# Nineteen Edits to a Nanobody Against Ribosome-Binding Factor A

Target, ribosome-binding factor A (possibly one domain of it): MPSYRPESVGKAIQVALSEILHTETRDPGLSEVTITAVTMSRDLRTARVYISVMSGSVAQTEALERLMGAISFLRRALAQRVQLRHVPELVFAWDDSITQGARIEQLLNNLNT

Starting binder, a nanobody: QVQLVESGGGLVQAGGSLRLSCAASGIKFPIDLMAWYRQDPGKQRALVARIVTPRSIRYDDSVKGRFTISRDNAKNTVHLQMNSLKPEDTAVYYCNAEFFAYDKEYWGQGTQVTVSS

Predicted starting complex, target first:
Amino acid sequence: MPSYRPESVGKAIQVALSEILHTETRDPGLSEVTITAVTMSRDLRTARVYISVMSGSVAQTEALERLMGAISFLRRALAQRVQLRHVPELVFAWDDSITQGARIEQLLNNLNT
Amino acid sequence: QVQLVESGGGLVQAGGSLRLSCAASGIKFPIDLMAWYRQDPGKQRALVARIVTPRSIRYDDSVKGRFTISRDNAKNTVHLQMNSLKPEDTAVYYCNAEFFAYDKEYWGQGTQVTVSS
């Protein structure tokens, strides 16, 4: 049973989406996409899905376009693998070192307030 | 350090329009979700509209077709275009921002919207 906490739901979705991309897709470009993190809105209706691609395999823009075109398929497959009250909307974003550093820095600043 | 400041509220006649704006400062990371809530006297804040991306927007049923939410990520602002206003829309409207990874949210001080019949 999935947890109600956003962090636990995000981890369950990350595992499920990774399996879906590598086992259920016929698009080789999608099989080269790695899901590096999933973060959830407080109401659990939106999942931000961080992605990367293996070096030299596909252009980042092409991978994102393929993922956007597959959203309905991914949401249906996710519903079959994870017990969710609502299947969240999926919003994709690139996982890069600048984005990660900025997120860590803001967390540290919030502790100082 | 994150601060949200609302503007654009005021008094308007029924059938009129207002555009609410909210500017976020102290931002070092992209804001995941921005939203507008309303609060009636003696009640809890209720969602009016929220936006993650232009393709990920939710509205309360009572405002669909009348209100439009949008955001400008470069300026860290969110807007609520409020058309065909009704006396029932009278409330204090609050801007909200979420950062999913930290389970953090921030609120503005609110702006009064008053719709006279």
């Amino acid at each position: 049973m999935p947890s109600y906490r956003p962090e636990s739901v995000g981890k369950a979705i990350q595992v499920a989406l990774s399996e879906i991309l590598h086992t259920e897709t016929r698009d080789p470009g999608l099989s080269e996409v790695t899901i590096t993190a999933v973060t959830m809105s407080r109401d659990l209706r939106t999942a931000r899905v961080y992605i990367s691609v293996m070096s030299g395999s596909v252009a980042q823009t092409e991978a994102l376009e393929r993922l956007m075109g597959a959203i309905s398929f991914l949401r249906r497959a996710l519903a079959q693998r994870v017990q969710l009250r609502h299947v969240p909307e999926l919003v994709f974003a690139w996982d890069d070192s600048i984005t990660q550093g900025a997120r860590i820095e803001q967390l540290l600043n919030n502790l100082n307030t | 350090q994150v601060q949200l400041v609302e503007s654009g509220g005021g008094l308007v006649q029924a059938g009129g329009s207002l555009r609410l704006s909210c500017a976020a400062s102290g931002i070092k990371f992209p804001i995941d979700l921005m939203a507008w809530y309303r609060q009636d006297p003696g009640k809890q804040r209720a969602l009016v509209a929220r936006i993650v991306t232009p393709r990920s927007i939710r509205y309360d049923d009572s405002v669909k077709g009348r209100f439009t939410i949008s955001r400008d990520n470069a300026k860290n602002t969110v807007h609520l275009q409020m058309n065909s206003l009704k006396p029932e829309d009278t409330a204090v409207y609050y801007c909200n921002a979420e950062f999913f990874a930290y389970d953090k949210e921030y609120w503005g001080q609110g702006t009064q919207v008053t719709v006279s019949s």

Ribosome-binding factor A helps bacteria mature the small ribosomal subunit. The site combines helix residues such as M68, A102, R103, E105 and Q106, strand residues such as A37, T39, T46, R48, Y50, E89 and V91, and the loop residues R42, D43 and R45. It is a mixed surface, with small nonpolar patches set among many charges.

The starting nanobody meets it with all three CDRs. In CDR1, D32 forms a salt bridge with target R48. In CDR2, R50 pairs with target D43. In CDR3, F100 covers T39, M40, S41 and R48, while E98, D103 and E105 gather around R42. Numbering is sequential along each chain.

Structures and binding effects here are all computed predictions; none has been measured. Each step edits the working design, meaning the best one so far.

## 1. V52F and R55S

Both swaps fall in CDR2: V52F enlarges a nonpolar side chain, and R55S shortens a charged one. Together they bring a large predicted loss, so the working design is unchanged. V52 packs against target T46 and V91, while R55 only grazes M68. In the variant, neither new residue is placed with confidence. Phenylalanine may be too big for the space valine fills, but the pair can't be separated here.

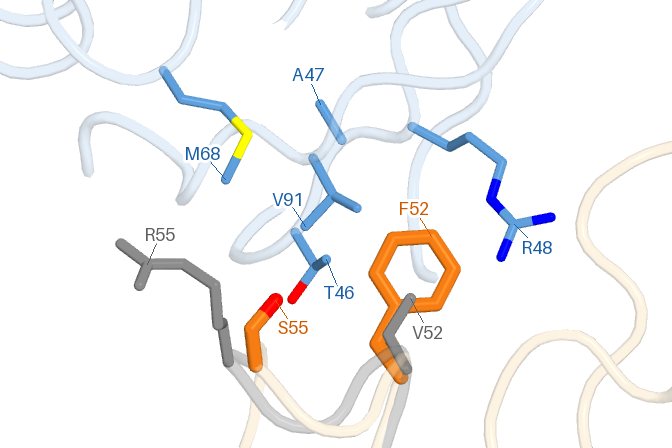
Close-up of V52F and R55S, with old side chains in gray, new ones in orange and target residues T46, A47, R48, M68 and V91 in blue. Each close-up shows one of several predicted models, with close polar atoms joined by dashes; a bond that most other predictions lack is treated as absent in the text.

## 2. R50N

R50N, also in CDR2, replaces a long, charged side chain with a shorter, neutral, polar one. The predicted effect is close to nil, and the working design keeps R50. The arginine has a salt bridge with target D43 and a hydrogen bond to T46; N50 has only a slight touch on D43. Elsewhere, binder R58 gains a hydrogen bond to the backbone of R45, which may offset part of the loss.

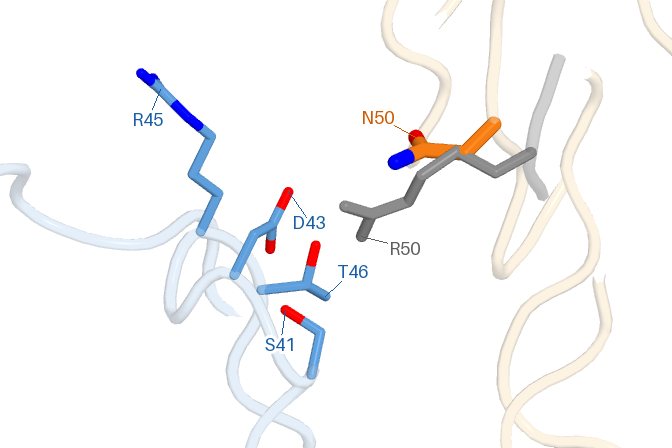
Close-up of R50N, with target residues S41, D43, R45 and T46.

## 3. S56R

S56R puts a long, positive side chain where CDR2 has a small polar one. Modelled binding weakens greatly, and S56 stays. The serine hydrogen-bonds to target E89. An arginine might be expected to welcome that acidic partner, yet the model finds no reliable position for it. The likely problem is size: a site that suits serine may not hold so long a side chain.

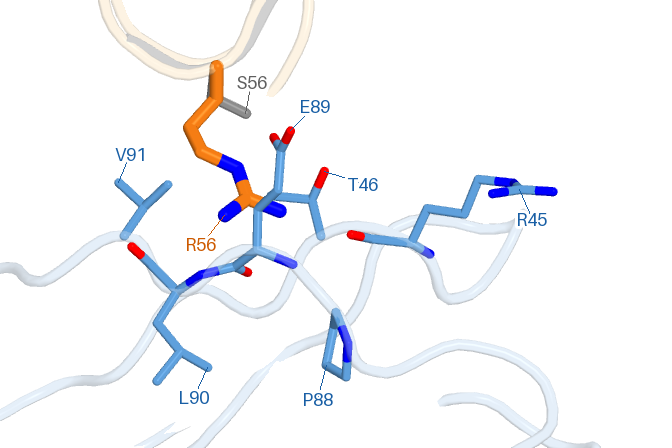
S56R laid onto the earlier design's pose, with target residues R45, T46, P88, E89, L90 and V91.

## 4. F29R

F29R trades an aromatic ring in CDR1 for a positive charge. Predicted affinity hardly moves, so the swap is not carried forward. F29 packs on target A102, and R29 makes no lasting contact with the target at all. Losing that one small nonpolar contact seems to cost little, which suggests that F29 contributes modestly in this design.

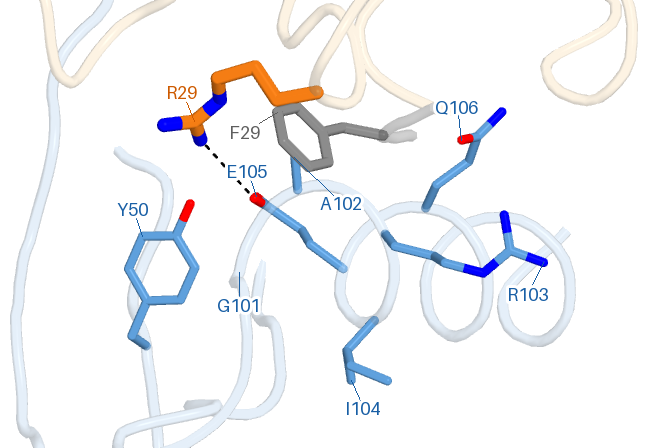
Close-up of F29R, with target residues Y50, G101, A102, R103, I104, E105 and Q106.

## 5. F29N and F100I

This step pairs F29N in CDR1 with F100I in CDR3, replacing one aromatic ring with a small polar group and the other with a branched aliphatic one. The pair is predicted to diminish binding severely, and the working design stands. F29 touches A102, whereas F100 spreads over target T39, M40, S41 and R48. Neither replacement settles into a trustworthy pose. Since F29R alone changes little, the loss of the F100 ring is the likelier cause, though this step doesn't prove it.

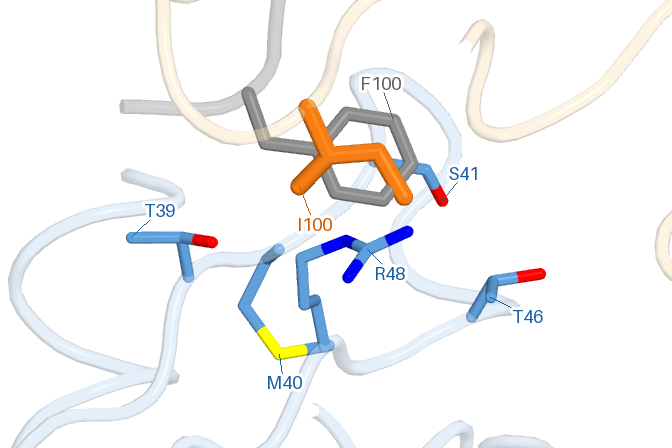
Close-up of F100I, with target residues T39, M40, S41, T46 and R48.

## 6. F99Y

F99Y adds a hydroxyl to an aromatic ring in CDR3. The modelled interaction is essentially unchanged, and F99 is retained. Neither F99 nor Y99 has a steady contact with the target, so a small effect is unsurprising. The neighboring F100 does pick up packing on target T46, but that brings no clear benefit.

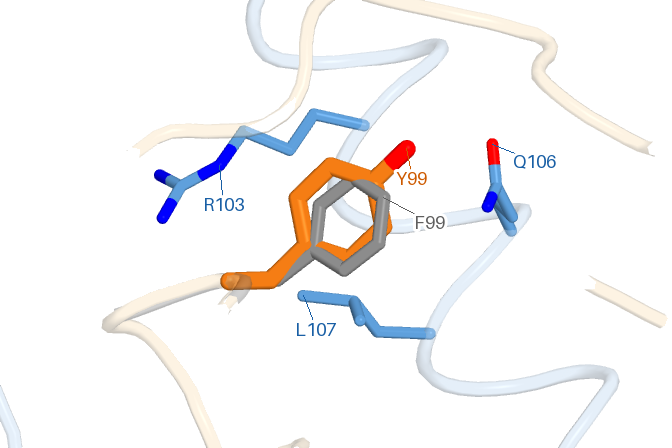
Close-up of F99Y, with target residues R103, Q106 and L107.

## 7. Y106V

Y106V, near the end of CDR3, replaces a large aromatic side chain with a small aliphatic one. Predicted binding stays about level, and the working design keeps its tyrosine. Neither version holds a steady contact with the target. The likely reading is that this side chain lies outside the working interface, so its chemistry matters little to the target.

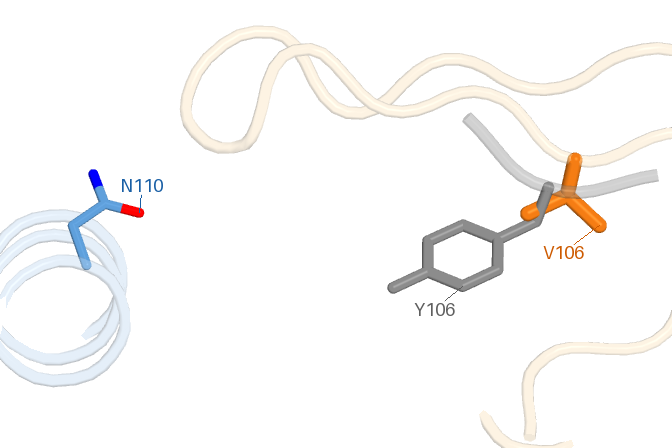
Close-up of Y106V, with target residue N110.

## 8. S56K

S56K returns to the CDR2 serine, this time with lysine. The predicted effect is strongly negative, so S56 remains. As with arginine, the hydrogen bond to target E89 gives way to a side chain the model cannot place reliably. Two long, positive residues have now failed here in prediction, despite the nearby acid. Length again looks like the simplest explanation.

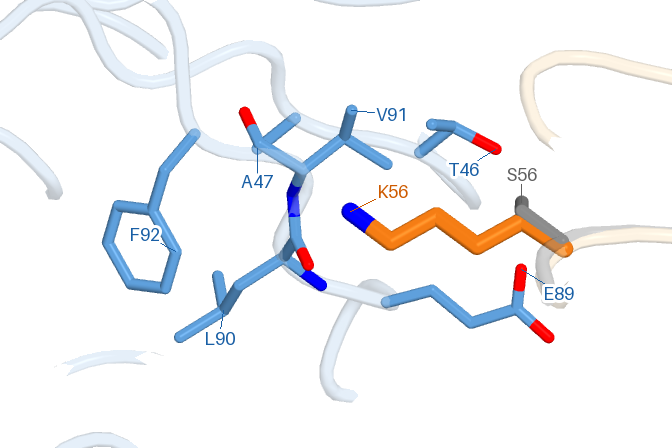
S56K laid onto the earlier design's pose, with target residues T46, A47, E89, L90, V91 and F92.

## 9. E98Q

E98Q removes a negative charge from CDR3 while keeping nearly the same size and shape. It brings a steep fall in predicted affinity, and E98 stays in place. The glutamate packs on target R42 and hydrogen-bonds to its backbone; Q98 has no dependable pose. Because the two side chains are so alike in size, the lost charge is the probable reason, next to a positively charged arginine.

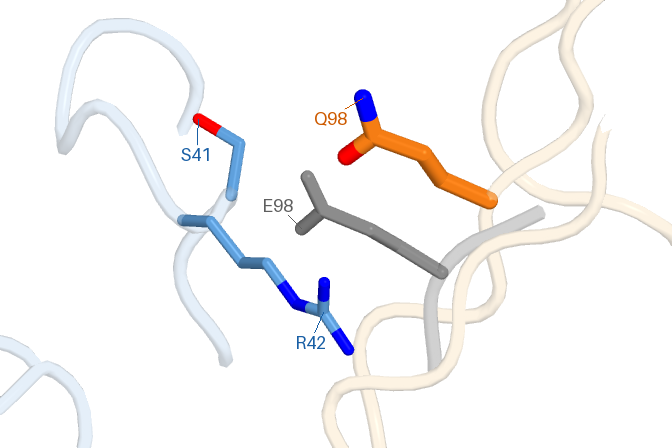
Close-up of E98Q, with target residues S41 and R42.

## 10. A101W

A101W replaces one of the smallest side chains in CDR3 with the largest. The result is a large predicted gain, and W101 joins the working design. A101 does little more than brush target T39 and R103. W101 packs across A37, T39, Y50, T99 and R103, and hydrogen-bonds to Y50. A broad aromatic surface probably suits this patch because it can cover several small residues and the Y50 ring at once.

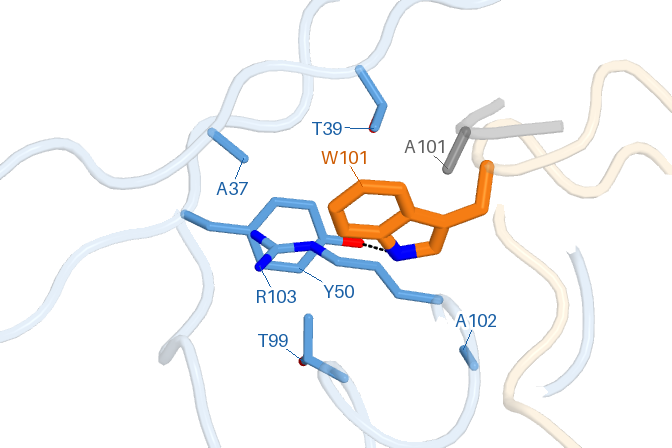
Close-up of A101W, with target residues A37, T39, Y50, T99, A102 and R103.

## 11. Y102F

Y102F removes a hydroxyl from the residue beside W101. The modelled interaction gets stronger, by a plain margin, so F102 is carried forward too. The listed contact is the same before and after: packing on target Q106. The contacts therefore don't explain the gain. One possibility is that a ring without a polar group is easier to bury here.

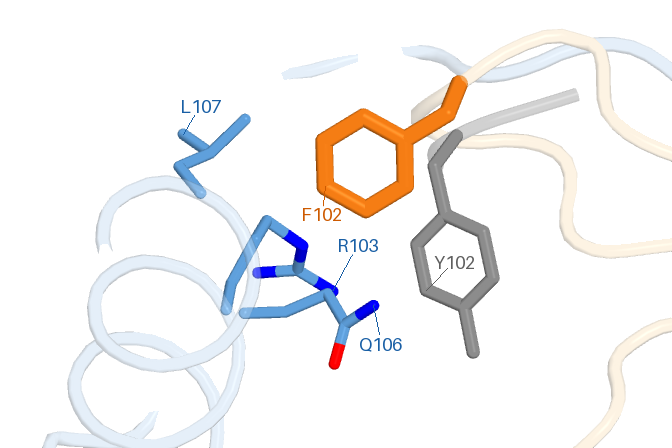
Close-up of Y102F, with target residues R103, Q106 and L107.

## 12. R50N and F100T

Here R50N is combined with F100T, so a CDR2 charge and a CDR3 aromatic ring go together. The modelled interaction gets much weaker, and both original residues stay. R50 gives up its salt bridge with D43 and hydrogen bond to T46, and F100 its packing on T39, M40, S41 and R48; neither replacement is confidently placed. R50N alone is nearly neutral in the starting design, which points toward F100T, but the background has changed since then.

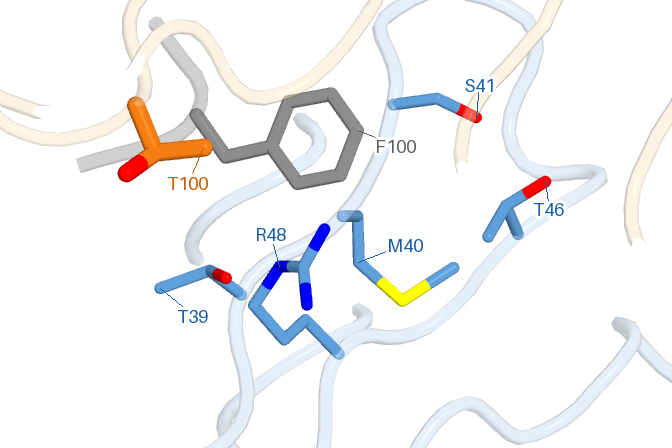
F100T laid onto the earlier design's pose, with target residues T39, M40, S41, T46 and R48.

## 13. R55W

R55W exchanges a charged CDR2 side chain for a large aromatic one. No clear change in predicted binding follows, and R55 is kept. In the current working design R55 packs on target M68; W55 leaves it and only skims E89. One light contact gives way to another, so size alone earns nothing at this position.

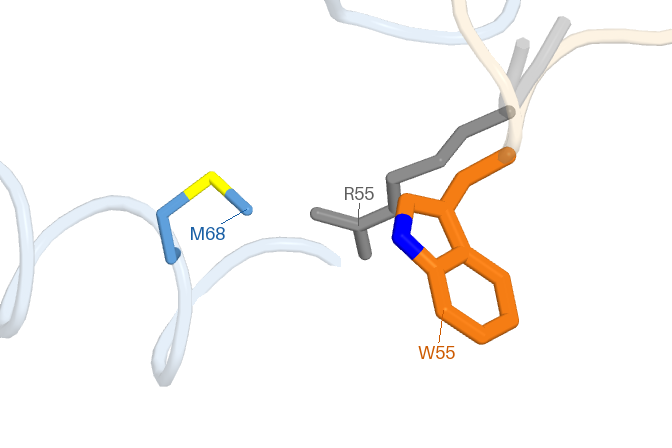
Close-up of R55W, with target residue M68.

## 14. F100G

F100G strips the side chain from the central CDR3 phenylalanine, with no other edit alongside. Binding is predicted to drop sharply, and the working design holds on to F100. The ring's packing on target T39, M40, S41 and R48 has no counterpart in glycine, whose pose is also uncertain. This single swap shows that, in the model, F100 itself matters. Glycine's added backbone flexibility may contribute as well.

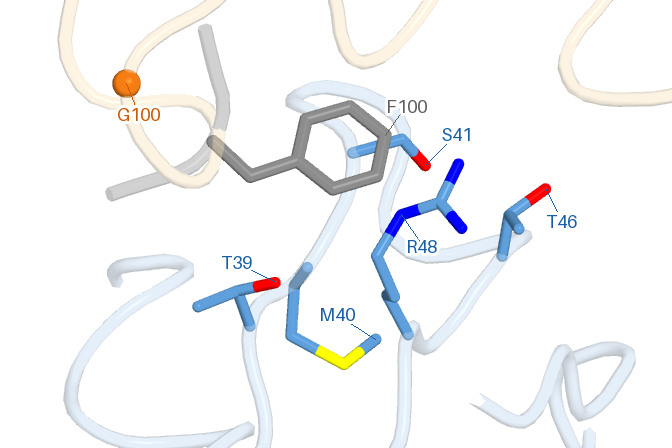
F100G laid onto the earlier design's pose, with target residues T39, M40, S41, T46 and R48.

## 15. W101A

W101A puts the starting alanine back, now beside F102. Predicted affinity falls a long way, so W101 remains. The tryptophan's packing on A37, T39, Y50 and R103 disappears, along with its hydrogen bond to Y50, leaving faint touches on T39 and Q106. Binder D103 also loses its packing on target P6. The reversal supports the earlier inference that a large aromatic surface is valuable here.

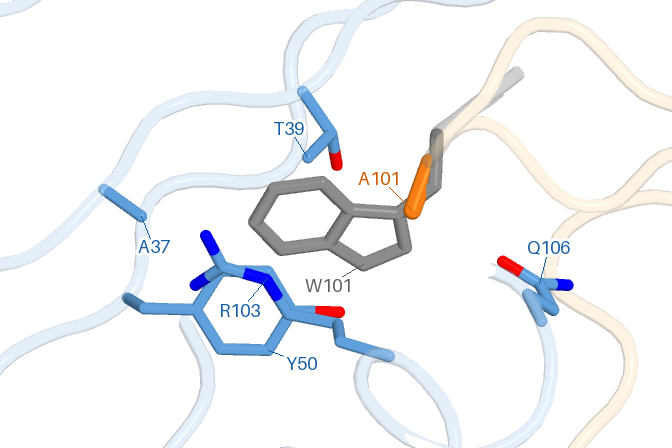
Close-up of W101A, with target residues A37, T39, Y50, R103 and Q106.

## 16. R50G

R50G removes the whole CDR2 side chain rather than shortening it. The computed outcome is a large loss, and R50 stays. Both the salt bridge with target D43 and the hydrogen bond to T46 go, with no confident placement for glycine. Asparagine was tolerated in the starting design, so some polar side chain may be enough there, whereas none at all is not enough here.

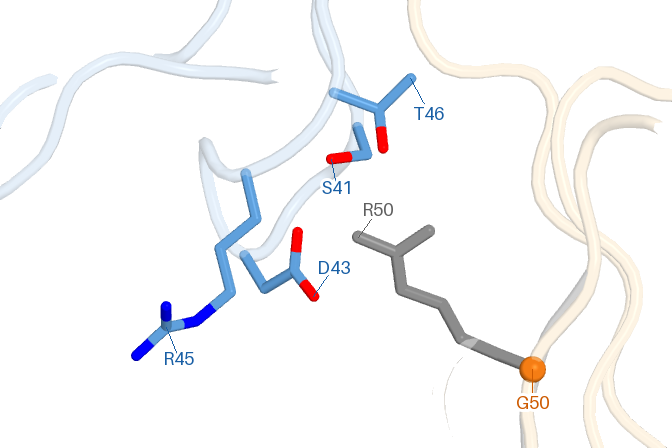
R50G laid onto the earlier design's pose, with target residues S41, D43, R45 and T46.

## 17. F29H

F29H gives CDR1 a smaller, more polar aromatic ring. The model sees no real difference in binding, and F29 is kept. That is curious, because F29 has no steady contact in the current working design, while H29 packs on target A102 and E105 and hydrogen-bonds to E105. The contacts don't say why these additions bring no benefit.

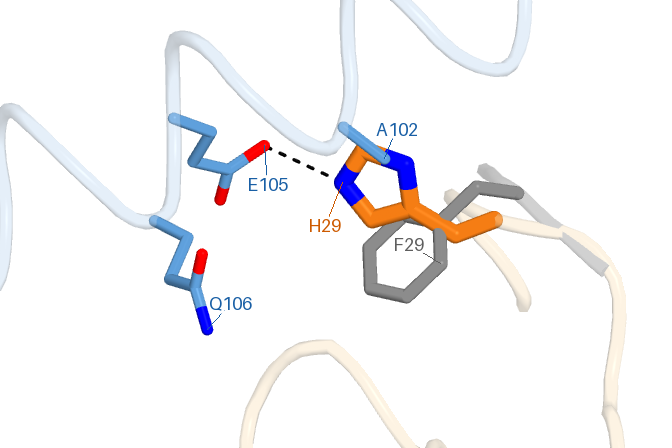
Close-up of F29H, with target residues A102, E105 and Q106.

## 18. E105R

E105R reverses a charge near the end of CDR3. It is predicted to weaken binding greatly, so the glutamate stays. Binder E105 packs on target R42 and forms a salt bridge with it. R105 would set positive against positive, and the model gives it no confident position. Charge repulsion is the natural inference.

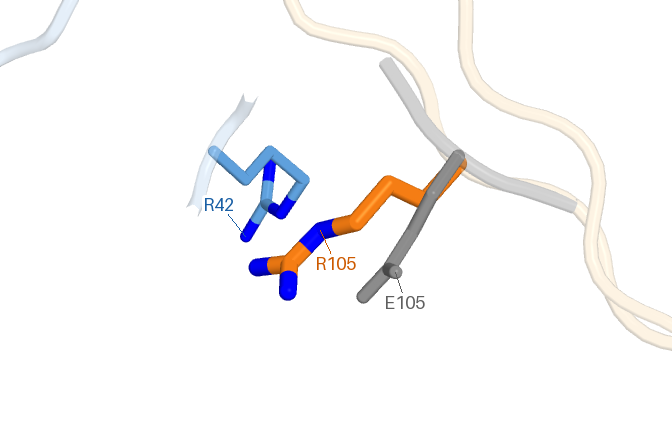
E105R laid onto the earlier design's pose, with target residue R42.

## 19. F29Y and S56V

F29Y adds a hydroxyl in CDR1, and S56V makes a small CDR2 side chain nonpolar. Together they are predicted to boost binding by a plain margin, and both enter the working design. Y29 packs on target G101, A102 and E105, with hydrogen bonds to E105 and the backbone of G101. V56 gives up the serine's hydrogen bond to E89 but packs on E89 and V91. Tyrosine's mix of ring and hydroxyl may suit the first spot, and a compact nonpolar group the second; how the gain divides is unknown.

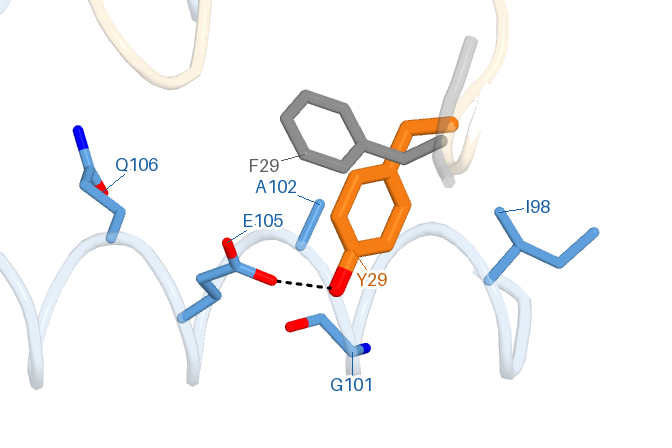
Close-up of F29Y, with target residues I98, G101, A102, E105 and Q106.

## The final design

The last working design is the overall best, with a large predicted gain over the start. It carries F29Y, S56V, A101W and Y102F.

Final binder: QVQLVESGGGLVQAGGSLRLSCAASGIKYPIDLMAWYRQDPGKQRALVARIVTPRVIRYDDSVKGRFTISRDNAKNTVHLQMNSLKPEDTAVYYCNAEFFWFDKEYWGQGTQVTVSS

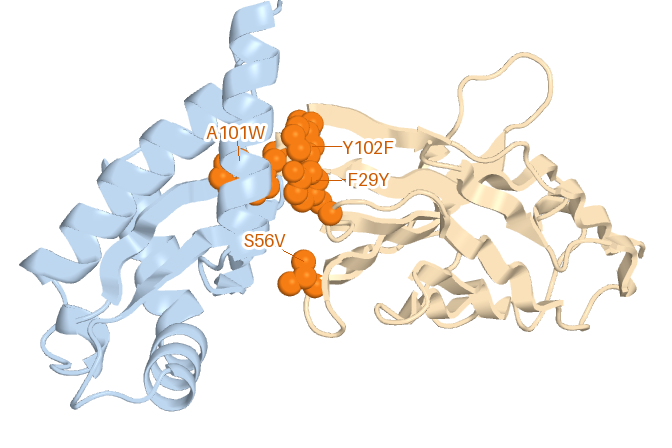
The whole final complex, with the target in pale blue, the binder in pale orange and the side chains that differ from the start as orange spheres.

## What this target wants from a binder

The predictions favor a CDR3 with two large aromatic anchors. F100 covers T39, M40, S41 and R48; glycine fails there alone, and isoleucine and threonine fail in pairs. W101 covers the patch around A37, T39 and Y50, and its value shows both when it is added and when it is removed. Beside them, phenylalanine is preferred to tyrosine at 102, for reasons the contacts leave open.

Around target R42, the predictions favor negative charge. E98 and E105 should stay acidic: neutralizing the first or reversing the second is costly. D103 also forms a salt bridge with R42, but it was never varied.

In CDR2, position 56 calls for a compact side chain. Serine is workable and valine appears in the best design, though its share of that gain is unproven; lysine and arginine are best avoided, even with E89 nearby. Position 50 needs a side chain, ideally the arginine that pairs with D43. Asparagine was tolerated only in the starting design. V52 is best left alone, since its one test, a larger ring paired with another edit, went badly.

Position 29 is forgiving: arginine and histidine change little, and tyrosine arrives with a gain it shares with V56. Tryptophan at 55, tyrosine at 99 and valine at 106 make no clear difference, so effort is better spent elsewhere.

The broader lesson is to match each patch: broad aromatic rings over the small residues near Y50, acids around R42, and compact groups beside E89 and V91. A new contact is not a gain in itself, as F29H shows.